# Reading a minibinder's interface with isopentenyl phosphate kinase

The target is isopentenyl phosphate kinase from Mucorineae, or possibly one domain of it: MSKIVIVKLGGAAITNKKSICEFAPESELSALLDQVAIAYEILKGAGHQLILVHGAGSFGHPQAVKYNLKSGWSSIRDRTYSLKGYAHIRSCLQILSQRIVSELERRDVPALTMSPIDYTETINCEETPTGEFLAMAARATRYLSLGFVPVLHGDAVLDQIRGCTILSGDIIMYQLTRLLPEVRRCVFITDVCGIYKCDPKVNAENNELIQHIKVGNIVEEELTNQQNDKMTVADVTGGMQGKVKWAKRMVSHSQHSLDAVICRWGTDDALDIMTLKAKLAPNARMTIFTKDSNLLNR

The starting design is a minibinder of 77 residues: GIIFVSPNYDPSLMDEDYIYIYPDYESDDIPDLYYYDFETGEWVEVDYNDFDLYKEAADAYVEALESEGGLDNYLLN

In silico complex, binder last:
């Protein structure tokens, strides 16, 4: 009946990840946020709801690396450097999230920031049990019931084992799918159309887009992940291994018909995906992850 | 020293006296740094618990990002 779409605005779509604290070009960022605003109106008109998650990009990655915030401070004698770094990354992320929310407010989208640090404390990062995200899911539900659009993001959070860590937007999306059964689609907005077939032994026409990836049950996915854990060649799809991992996990663990989609900002296909358009073009430029063997009837 | 490269950089051009780093800047989460292991011919994630190597790689990465033109001026293809 009422469905929730979670849209992740990738760090590469909203920032220049080859710099520090630099937004994507204004025309590109504006085009993406225009699409989000249109998607919000279409979803609202259909009785559906929207949650946004955005990446950290150049507003978080350099600081996380500089201060080693992923590994945290529990194993170091003098954490003064790390504490200053933690405060610094917080300041940078606030600039990013404020820009996103203010641009959406200008477009009449009732967006409200939900910084993950205020709602969860992790337990060794991705090992964190789903129960630690209950407060986050409860607040998001409350905002949705009032007609707001919650905007979460990759964040530096406190961690019971490490002292602090970086909680990724991909993990946040996954955990929300575990706690909010109305979530029926997760959309990864990025700077590429999806997963491309890349095999060094295949001929040089390596722009073949994989439109559909069938996701197995939990047991089949665990066996596949064990086989892939030994991959040592850099991902020729530009670092999509993490997105593929989490996309498969959220689809395989869902007790409902949930699909996950990777698509490029600024395309008509991205808008169609975000709005749950009933019939997608046969040549749609995206990668969809489903449990179904047949791509569509969709 | 440290040299930043794309994942497709030709290993036959590498000099074993340098550490070659591939920064995974396409990830939305935490940037992972990979070094080229000359003994195995494989890219290996820099262990963030190896504080000496991690610190050297991280400092070089941030310095490149802070430079005029950003990482693009330091990244070999």
């Amino acid at each position: 009946m009422s469905k929730i779409v979670i849209v992740k605005l990738g760090g590469a779509a909203i920032t220049n990840k080859k710099s520090i604290c630099e937004f994507a070009p204004e025309s590109e960022l504006s085009a993406l946020l225009d699409q989000v605003a249109i998607a919000y109106e279409i979803l609202k008109g259909a009785g559906h709801q929207l949650i946004l998650v955005h990446g950290a990009g150049s507003f978080g990655h350099p600081q996380a690396v500089k201060y080693n915030l992923k590994s945290g401070w529990s194993s170091i004698r003098d954490r003064t450097y790390s504490l200053k770094g933690y405060a610094h990354i917080r300041s940078c992320l606030q600039i990013l999230s404020q820009r996103i929310v203010s641009e959406l407010e200008r477009r009449d989208v009732p967006a409200l920031t939900m910084s993950p640090i205020d709602y969860t404390e992790t337990i060794n990062c991705e090992e964190t049990p789903t129960g630690e995200f209950l407060a986050m899911a409860a607040r998001a539900t409350r905002y949705l019931s009032l007609g707001f659009v919650p905007v979460l993001h990759g964040d530096a959070v406190l961690d019971q084992i490490r002292g602090c860590t970086i909680l990724s937007g991909d993990i946040i999306m996954y955990q929300l799918t575990r706690l909010l059964p109305e979530v029926r689609r997760c959309v990864f907005i990025t700077d590429v159309c999806g997963i491309y077939k890349c095999d060094p032994k295949v001929n040089a026409e390596n722009n073949e887009l994989i439109q559909h990836i069938k996701v197995g049950n939990i047991v089949e996915e665990e066996l596949t992940n064990q086989q892939n854990d030994k991959m040592t060649v850099a991902d020729v799809t530009g670092g999509m291994q993490g997105k593929v991992k989490w996309a498969k996990r959220m689809v395989s663990h869902s007790q409902h018909s949930l699909d996950a989609v990777i698509c490029r900002w600024g395309t008509d296909d991205a808008l169609d995906i975000m709005t749950l358009k009933a019939k997608l073009a046969p040549n749609a430029r995206m990668t969809i992850f489903t449990k179904d063997s047949n791509l569509l009837n969709r | 020293g440290i040299i930043f490269v794309s994942p497709n950089y030709d290993p036959s051009l590498m000099d074993e006296d340098y550490i070659y780093i591939y920064p995974d800047y396409e990830s939305d989460d935490i940037p992972d740094l990979y070094y080229y292991d000359f003994e195995t011919g494989e890219w290996v994630e820099v262990d963030y618990n190896d504080f000496d190597l991690y610190k050297e790689a991280a400092d070089a990465y941030v310095e490149a990002l802070e430079s005029e033109g950003g990482l693009d001026n330091y990244l070999l293809n």

The binder meets the target in two main places. A loop running from its Tyr25 to its Pro31 lies along target Lys8, Lys17, His61, Ile166 and Ser168. Its first helix rests against target Ile20, Pro62, Val65, Lys66 and Asn68, and the loop after that helix reaches target Lys18.

Every structure and outcome here is a computed prediction, with no binding measurement behind it. Each candidate is made from the current lead, the best design so far, and compared with it.

## The acidic loop

Assume D29H is introduced into the starting design. Is binding predicted to drop?

No, it is predicted to stay about level, and the substitution is not kept. Binder Asp29 hydrogen-bonds to target Ser168 and the backbone of Gly169, but sits near the like charge of target Asp170. Histidine keeps only the backbone hydrogen bond to target His61. The pose shifts, and binder Glu26 gains a salt bridge to target Lys201. That gain and the relief of repulsion may offset the lost bonds.

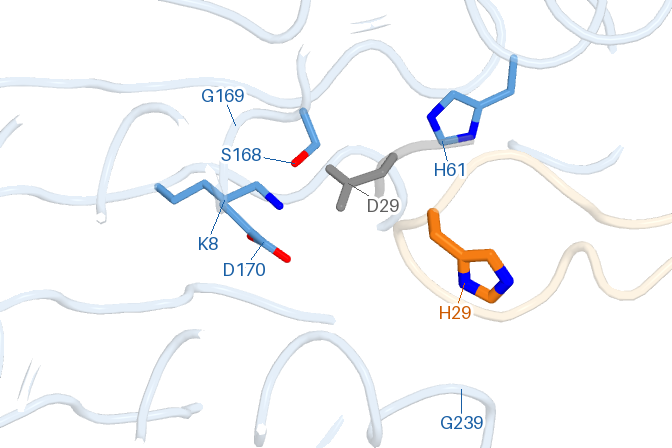
D29H, with the old side chain in gray, the new one in orange, and target residues including His61, Ser168 and Asp170 in blue. Dashes in these pictures mark polar contacts in a single prediction; the text counts only contacts that most of the models share.

Would I30Q help or hurt the predicted interaction with the target?

Neither, really, so the current lead stands. Binder Ile30 lies against target Lys70 and Ile166, while the more polar glutamine touches only Lys70. The hydrophobic contact with Ile166 seems dispensable in this setting.

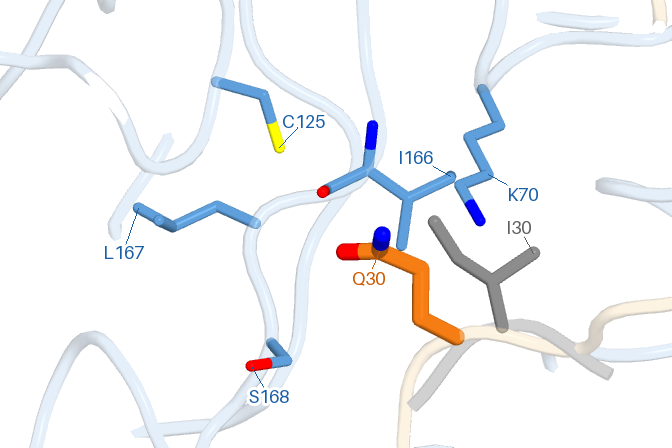
I30Q beside target Lys70, Ile166 and Leu167.

## The first helix and its surroundings

Is the V62L/L65G candidate predicted to bind less or more avidly than the current lead?

Less avidly, and it is set aside. In the current lead, binder Val62 touches target Lys66, and binder Leu65 nestles among target Lys18, Ser19, Ile20 and Pro62. The candidate cannot be placed reliably on the target, so its contacts are unknown. Glycine removes the leucine side chain and tends to destabilize helices, a plausible cause, though the two substitutions are not separated.

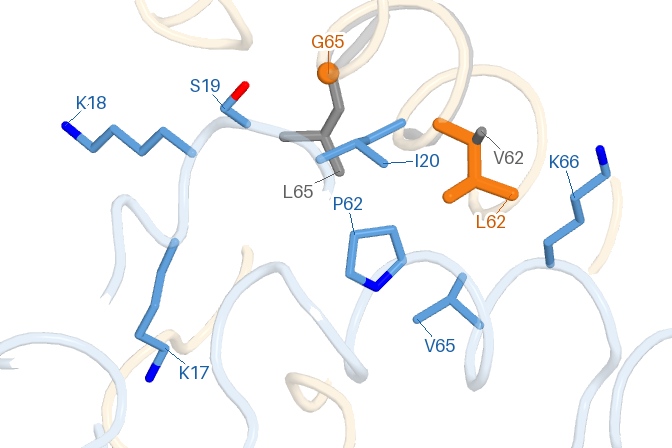
V62L/L65G with target Lys18, Ser19, Ile20, Pro62 and Lys66.

Suppose E42Y is introduced. Is binding expected to weaken?

No, it is expected to stay much the same, and Glu42 is retained. This position lies on the binder's fourth strand, where neither glutamate nor tyrosine makes lasting contact with the target. That probably explains why exchanging a charge for a ring matters so little.

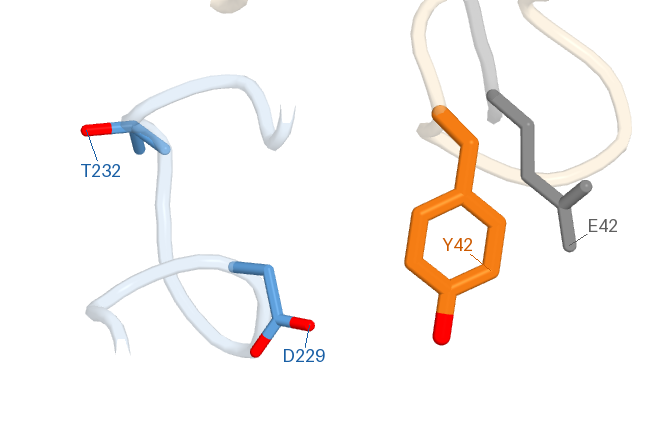
E42Y shown with target Asp229 and Thr232.

Would A58V/L71A help or hurt the modelled interaction?

It would hurt, so neither is kept. Binder Ala58 sits against target Val65, while binder Leu71 touches target Lys18 and pairs with it backbone to backbone. No trustworthy arrangement emerges for the candidate. Valine may crowd the helix contact, or alanine may loosen the loop, but the blame cannot be assigned.

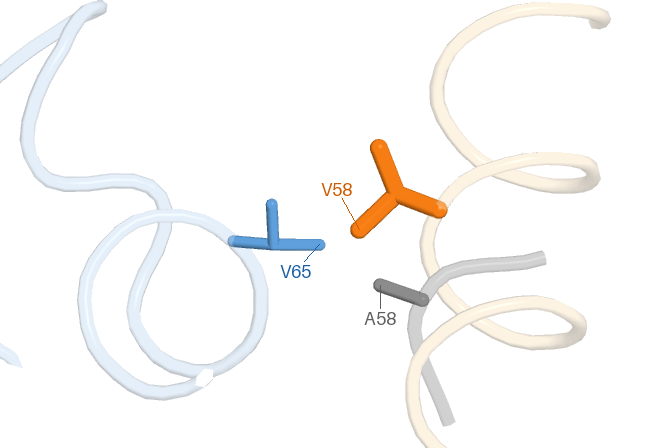
A58V, one substitution of the pair, with target Val65.

Does the prediction have Y54R binding less or more avidly than the current lead?

About equally avidly, and tyrosine stays. Arginine preserves this helix position's hydrogen bond to the backbone of target Val65 but gives up the packing against target Asn68. Elsewhere, some loop packing changes and binder Glu26 pairs with target Lys201. Another long hydrogen-bond donor can apparently stand in for the ring.

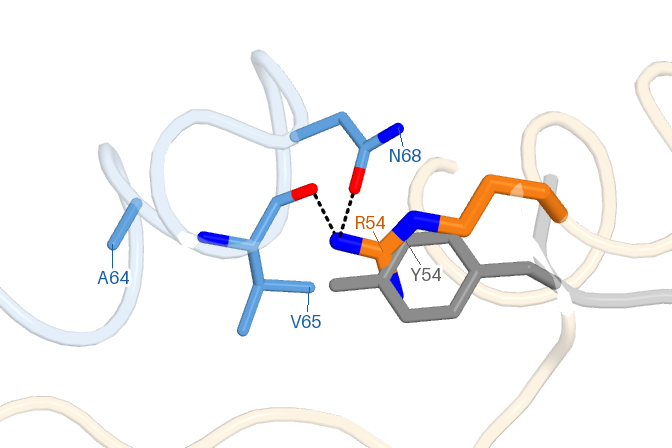
Y54R near target Ala64, Val65 and Asn68.

Assume F51P is introduced. Is binding predicted to drop?

No, it is predicted to rise, and this candidate becomes the current lead. Binder Phe51, early in the first helix, only grazes target Asn68, and proline has no persistent target contact. However, binder Asp32 gains a salt bridge to target Lys70. Proline often suits the start of a helix, so the benefit may come indirectly, through backbone shape.

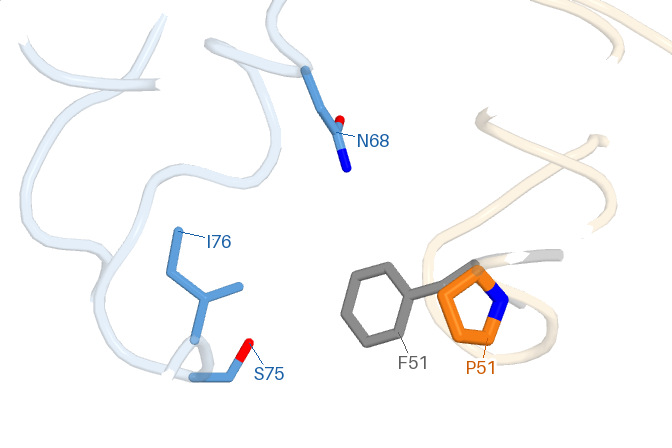
F51P with target Asn68, Ser75 and Ile76.

Would Y54E/L65G help or hurt predicted binding?

It would hurt greatly, and the pair is dropped. Glutamate cannot donate the hydrogen bond that binder Tyr54 offers the backbone of target Val65, and glycine strips away the side chain lying against target Ile20 and Pro62. These explanations are inferences, since the candidate's placement is too uncertain to read. Both candidates containing L65G fare poorly, but neither isolates it.

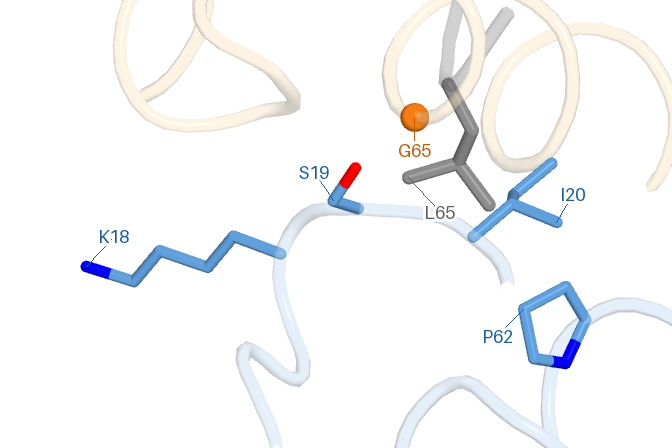
L65G, from the Y54E/L65G pair, with target Lys18, Ser19, Ile20 and Pro62.

Is E66F expected to make the binder hold its target less or more avidly?

Less avidly, so glutamate remains. Binder Glu66, on the first helix, leans on target Ile20, which might seem a natural partner for phenylalanine. Yet the candidate yields no dependable binding geometry. The ring may be too bulky, although there are no contacts to confirm this.

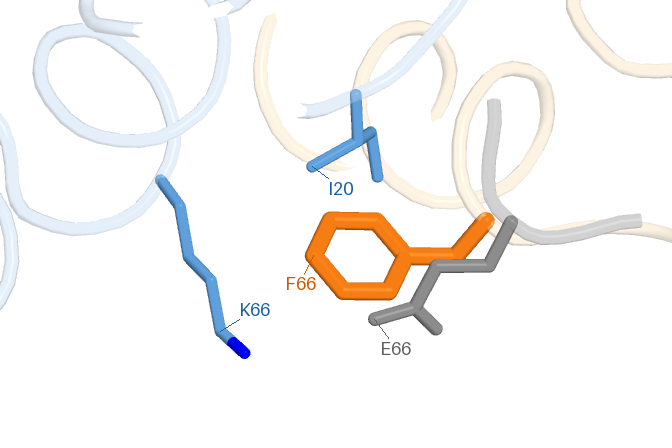
E66F alongside target Ile20 and Lys66.

## The loop beside target His61

Suppose I30M/V62Q is introduced. Is binding predicted to fall?

No, it is predicted to hold roughly steady, and neither is carried forward. In the current lead, binder Ile30 touches target His61, Ala64 and Ile166, whereas methionine touches target Lys70 and Ile166. On the helix, binder Gln62 meets target Lys66 as valine does. Both new side chains seem able to supply comparable packing.

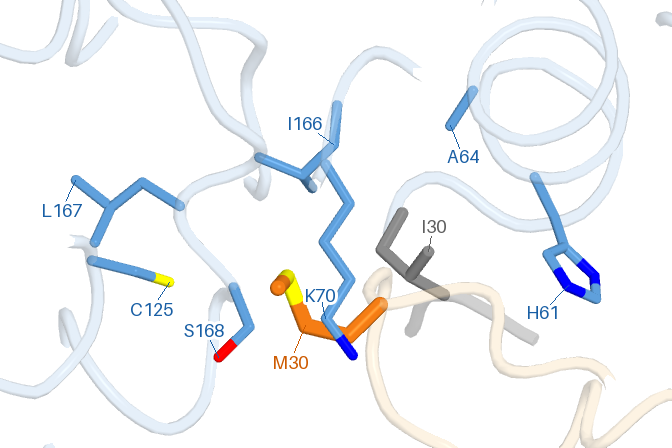
I30M, from the I30M/V62Q pair, with target His61, Ala64, Lys70 and Ile166.

Would P31N help or hurt the computed interaction?

Neither to speak of, so the current lead is unchanged. Binder Pro31 rests on target His61, while asparagine merely brushes target Lys70. The contacts do not explain why losing that packing costs so little.

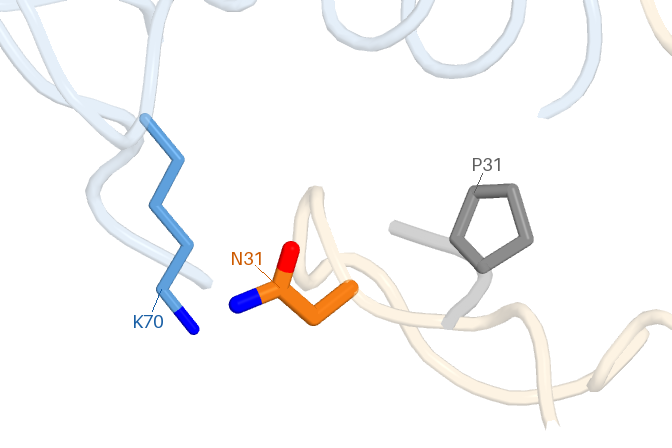
P31N near target Lys70, with the old binder overlaid on the new pose.

Is I30Y/Y48A predicted to bind less or more avidly than the current lead?

More avidly, and both substitutions join F51P in the current lead. Binder Tyr30 keeps isoleucine's packing partners, target His61, Ala64 and Ile166, though the backbone hydrogen bond to His61 goes. Binder loop position 48 only skims the target around Ser71, before and after. The larger ring may fill its site better, but removing Tyr48 could also contribute.

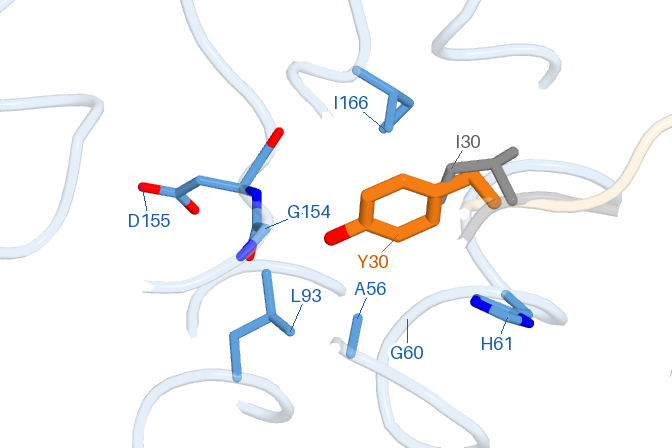
I30Y, from the I30Y/Y48A pair, among target Ala56, His61, Gly154 and Ile166.

Assume P31V is introduced. Is binding predicted to drop?

No, it is predicted to rise sharply, making this the current lead. Binder Pro31 touches target His61 and Val65, and valine keeps only His61. The gains lie elsewhere: binder Tyr25 settles against target His61, and binder Tyr61 hydrogen-bonds to it. Binder Asp29 loses its backbone bond to that histidine but meets target Gly154. Valine may free the loop from proline's constraint while preserving a nonpolar contact. Asparagine brings no such gain in an earlier lead, so removing proline may not be enough.

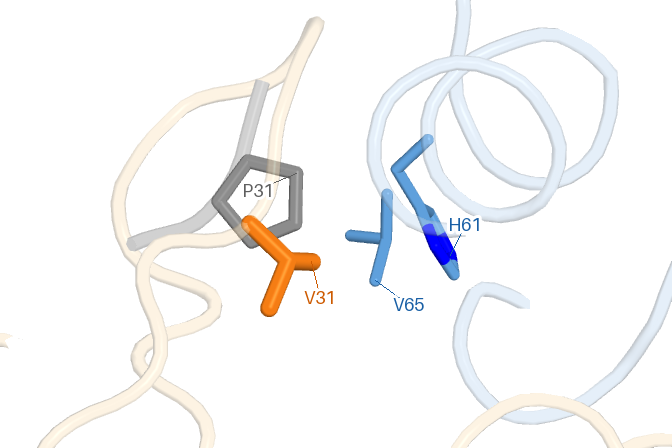
P31V with target His61 and Val65.

## The helix face against target Ile20 and Val65

Would L65N help or hurt the predicted interaction?

It would hurt, and leucine stays. Binder Asn65 hydrogen-bonds to the backbone of target Ser19 and still touches Ser19 and Ile20, but lacks leucine's contacts with target Lys18 and Pro62. Binder Tyr25 also parts from target His61, and binder Tyr54 loses its hydrogen bond to target Asn68. The new polar bond apparently cannot repay the lost hydrophobic packing.

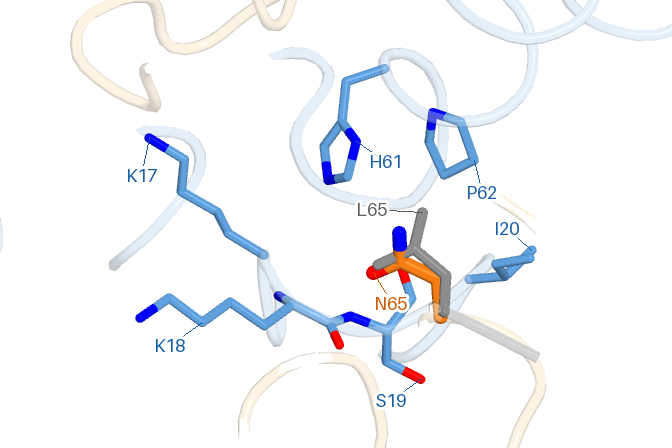
L65N among target Lys18, Ser19, Ile20 and Pro62.

Is the A58I candidate expected to bind less or more avidly than the current lead?

Less avidly, so alanine is retained. Binder Ala58 touches target Val65, and isoleucine reaches target Lys66 as well. However, binder Tyr54 loses its hydrogen bond to the backbone of target Val65, and binder Asp29 leaves target Gly154. The extra bulk probably nudges the helix out of place, which would also fit the A58V/L71A result.

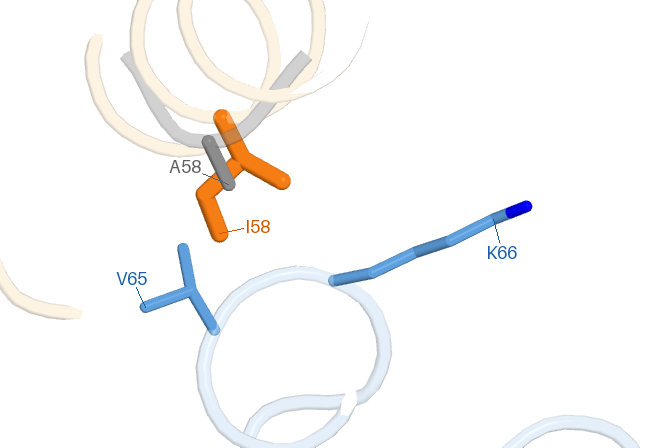
A58I with target Val65 and Lys66.

## The whole interface

The best design carries I30Y/P31V/Y48A/F51P, has a confidently modelled interface, and is predicted to bind far better than the start: GIIFVSPNYDPSLMDEDYIYIYPDYESDDYVDLYYYDFETGEWVEVDANDPDLYKEAADAYVEALESEGGLDNYLLN

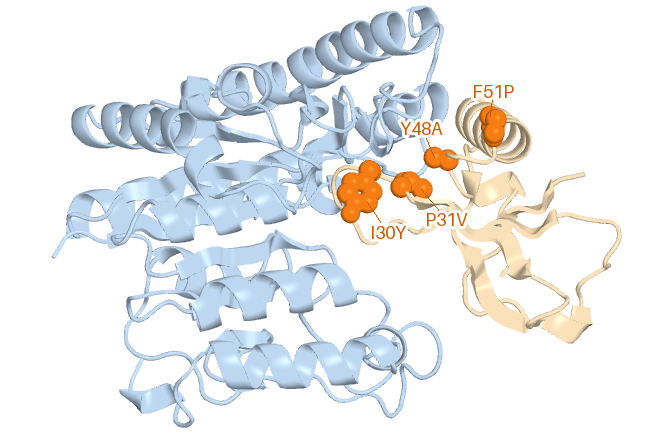
The final complex, with the target in pale blue, the binder in pale orange, and side chains that differ from the start as orange spheres.

The predictions favor a binder whose acidic loop meets the target's lysines and exposed backbone. In the final model, binder Asp28 pairs with target Lys8 and Lys243, while beyond the loop binder Asp32 pairs with target Lys70 and binder Asp72 with target Lys18. None of these aspartates is tested by substitution. Valine is favored at binder position 31, joining binder Tyr25 and Tyr61 around target His61. Binder Tyr30, which ends up against target Lys70 and Ile166, is favored in combination with Ala48.

Along the binder's helix, the predictions favor proline at 51, a long hydrogen-bond donor at 54, a small side chain at 58 and a hydrophobic leucine at 65. They argue against branched bulk at 58, phenylalanine at 66, and asparagine or probably glycine at 65.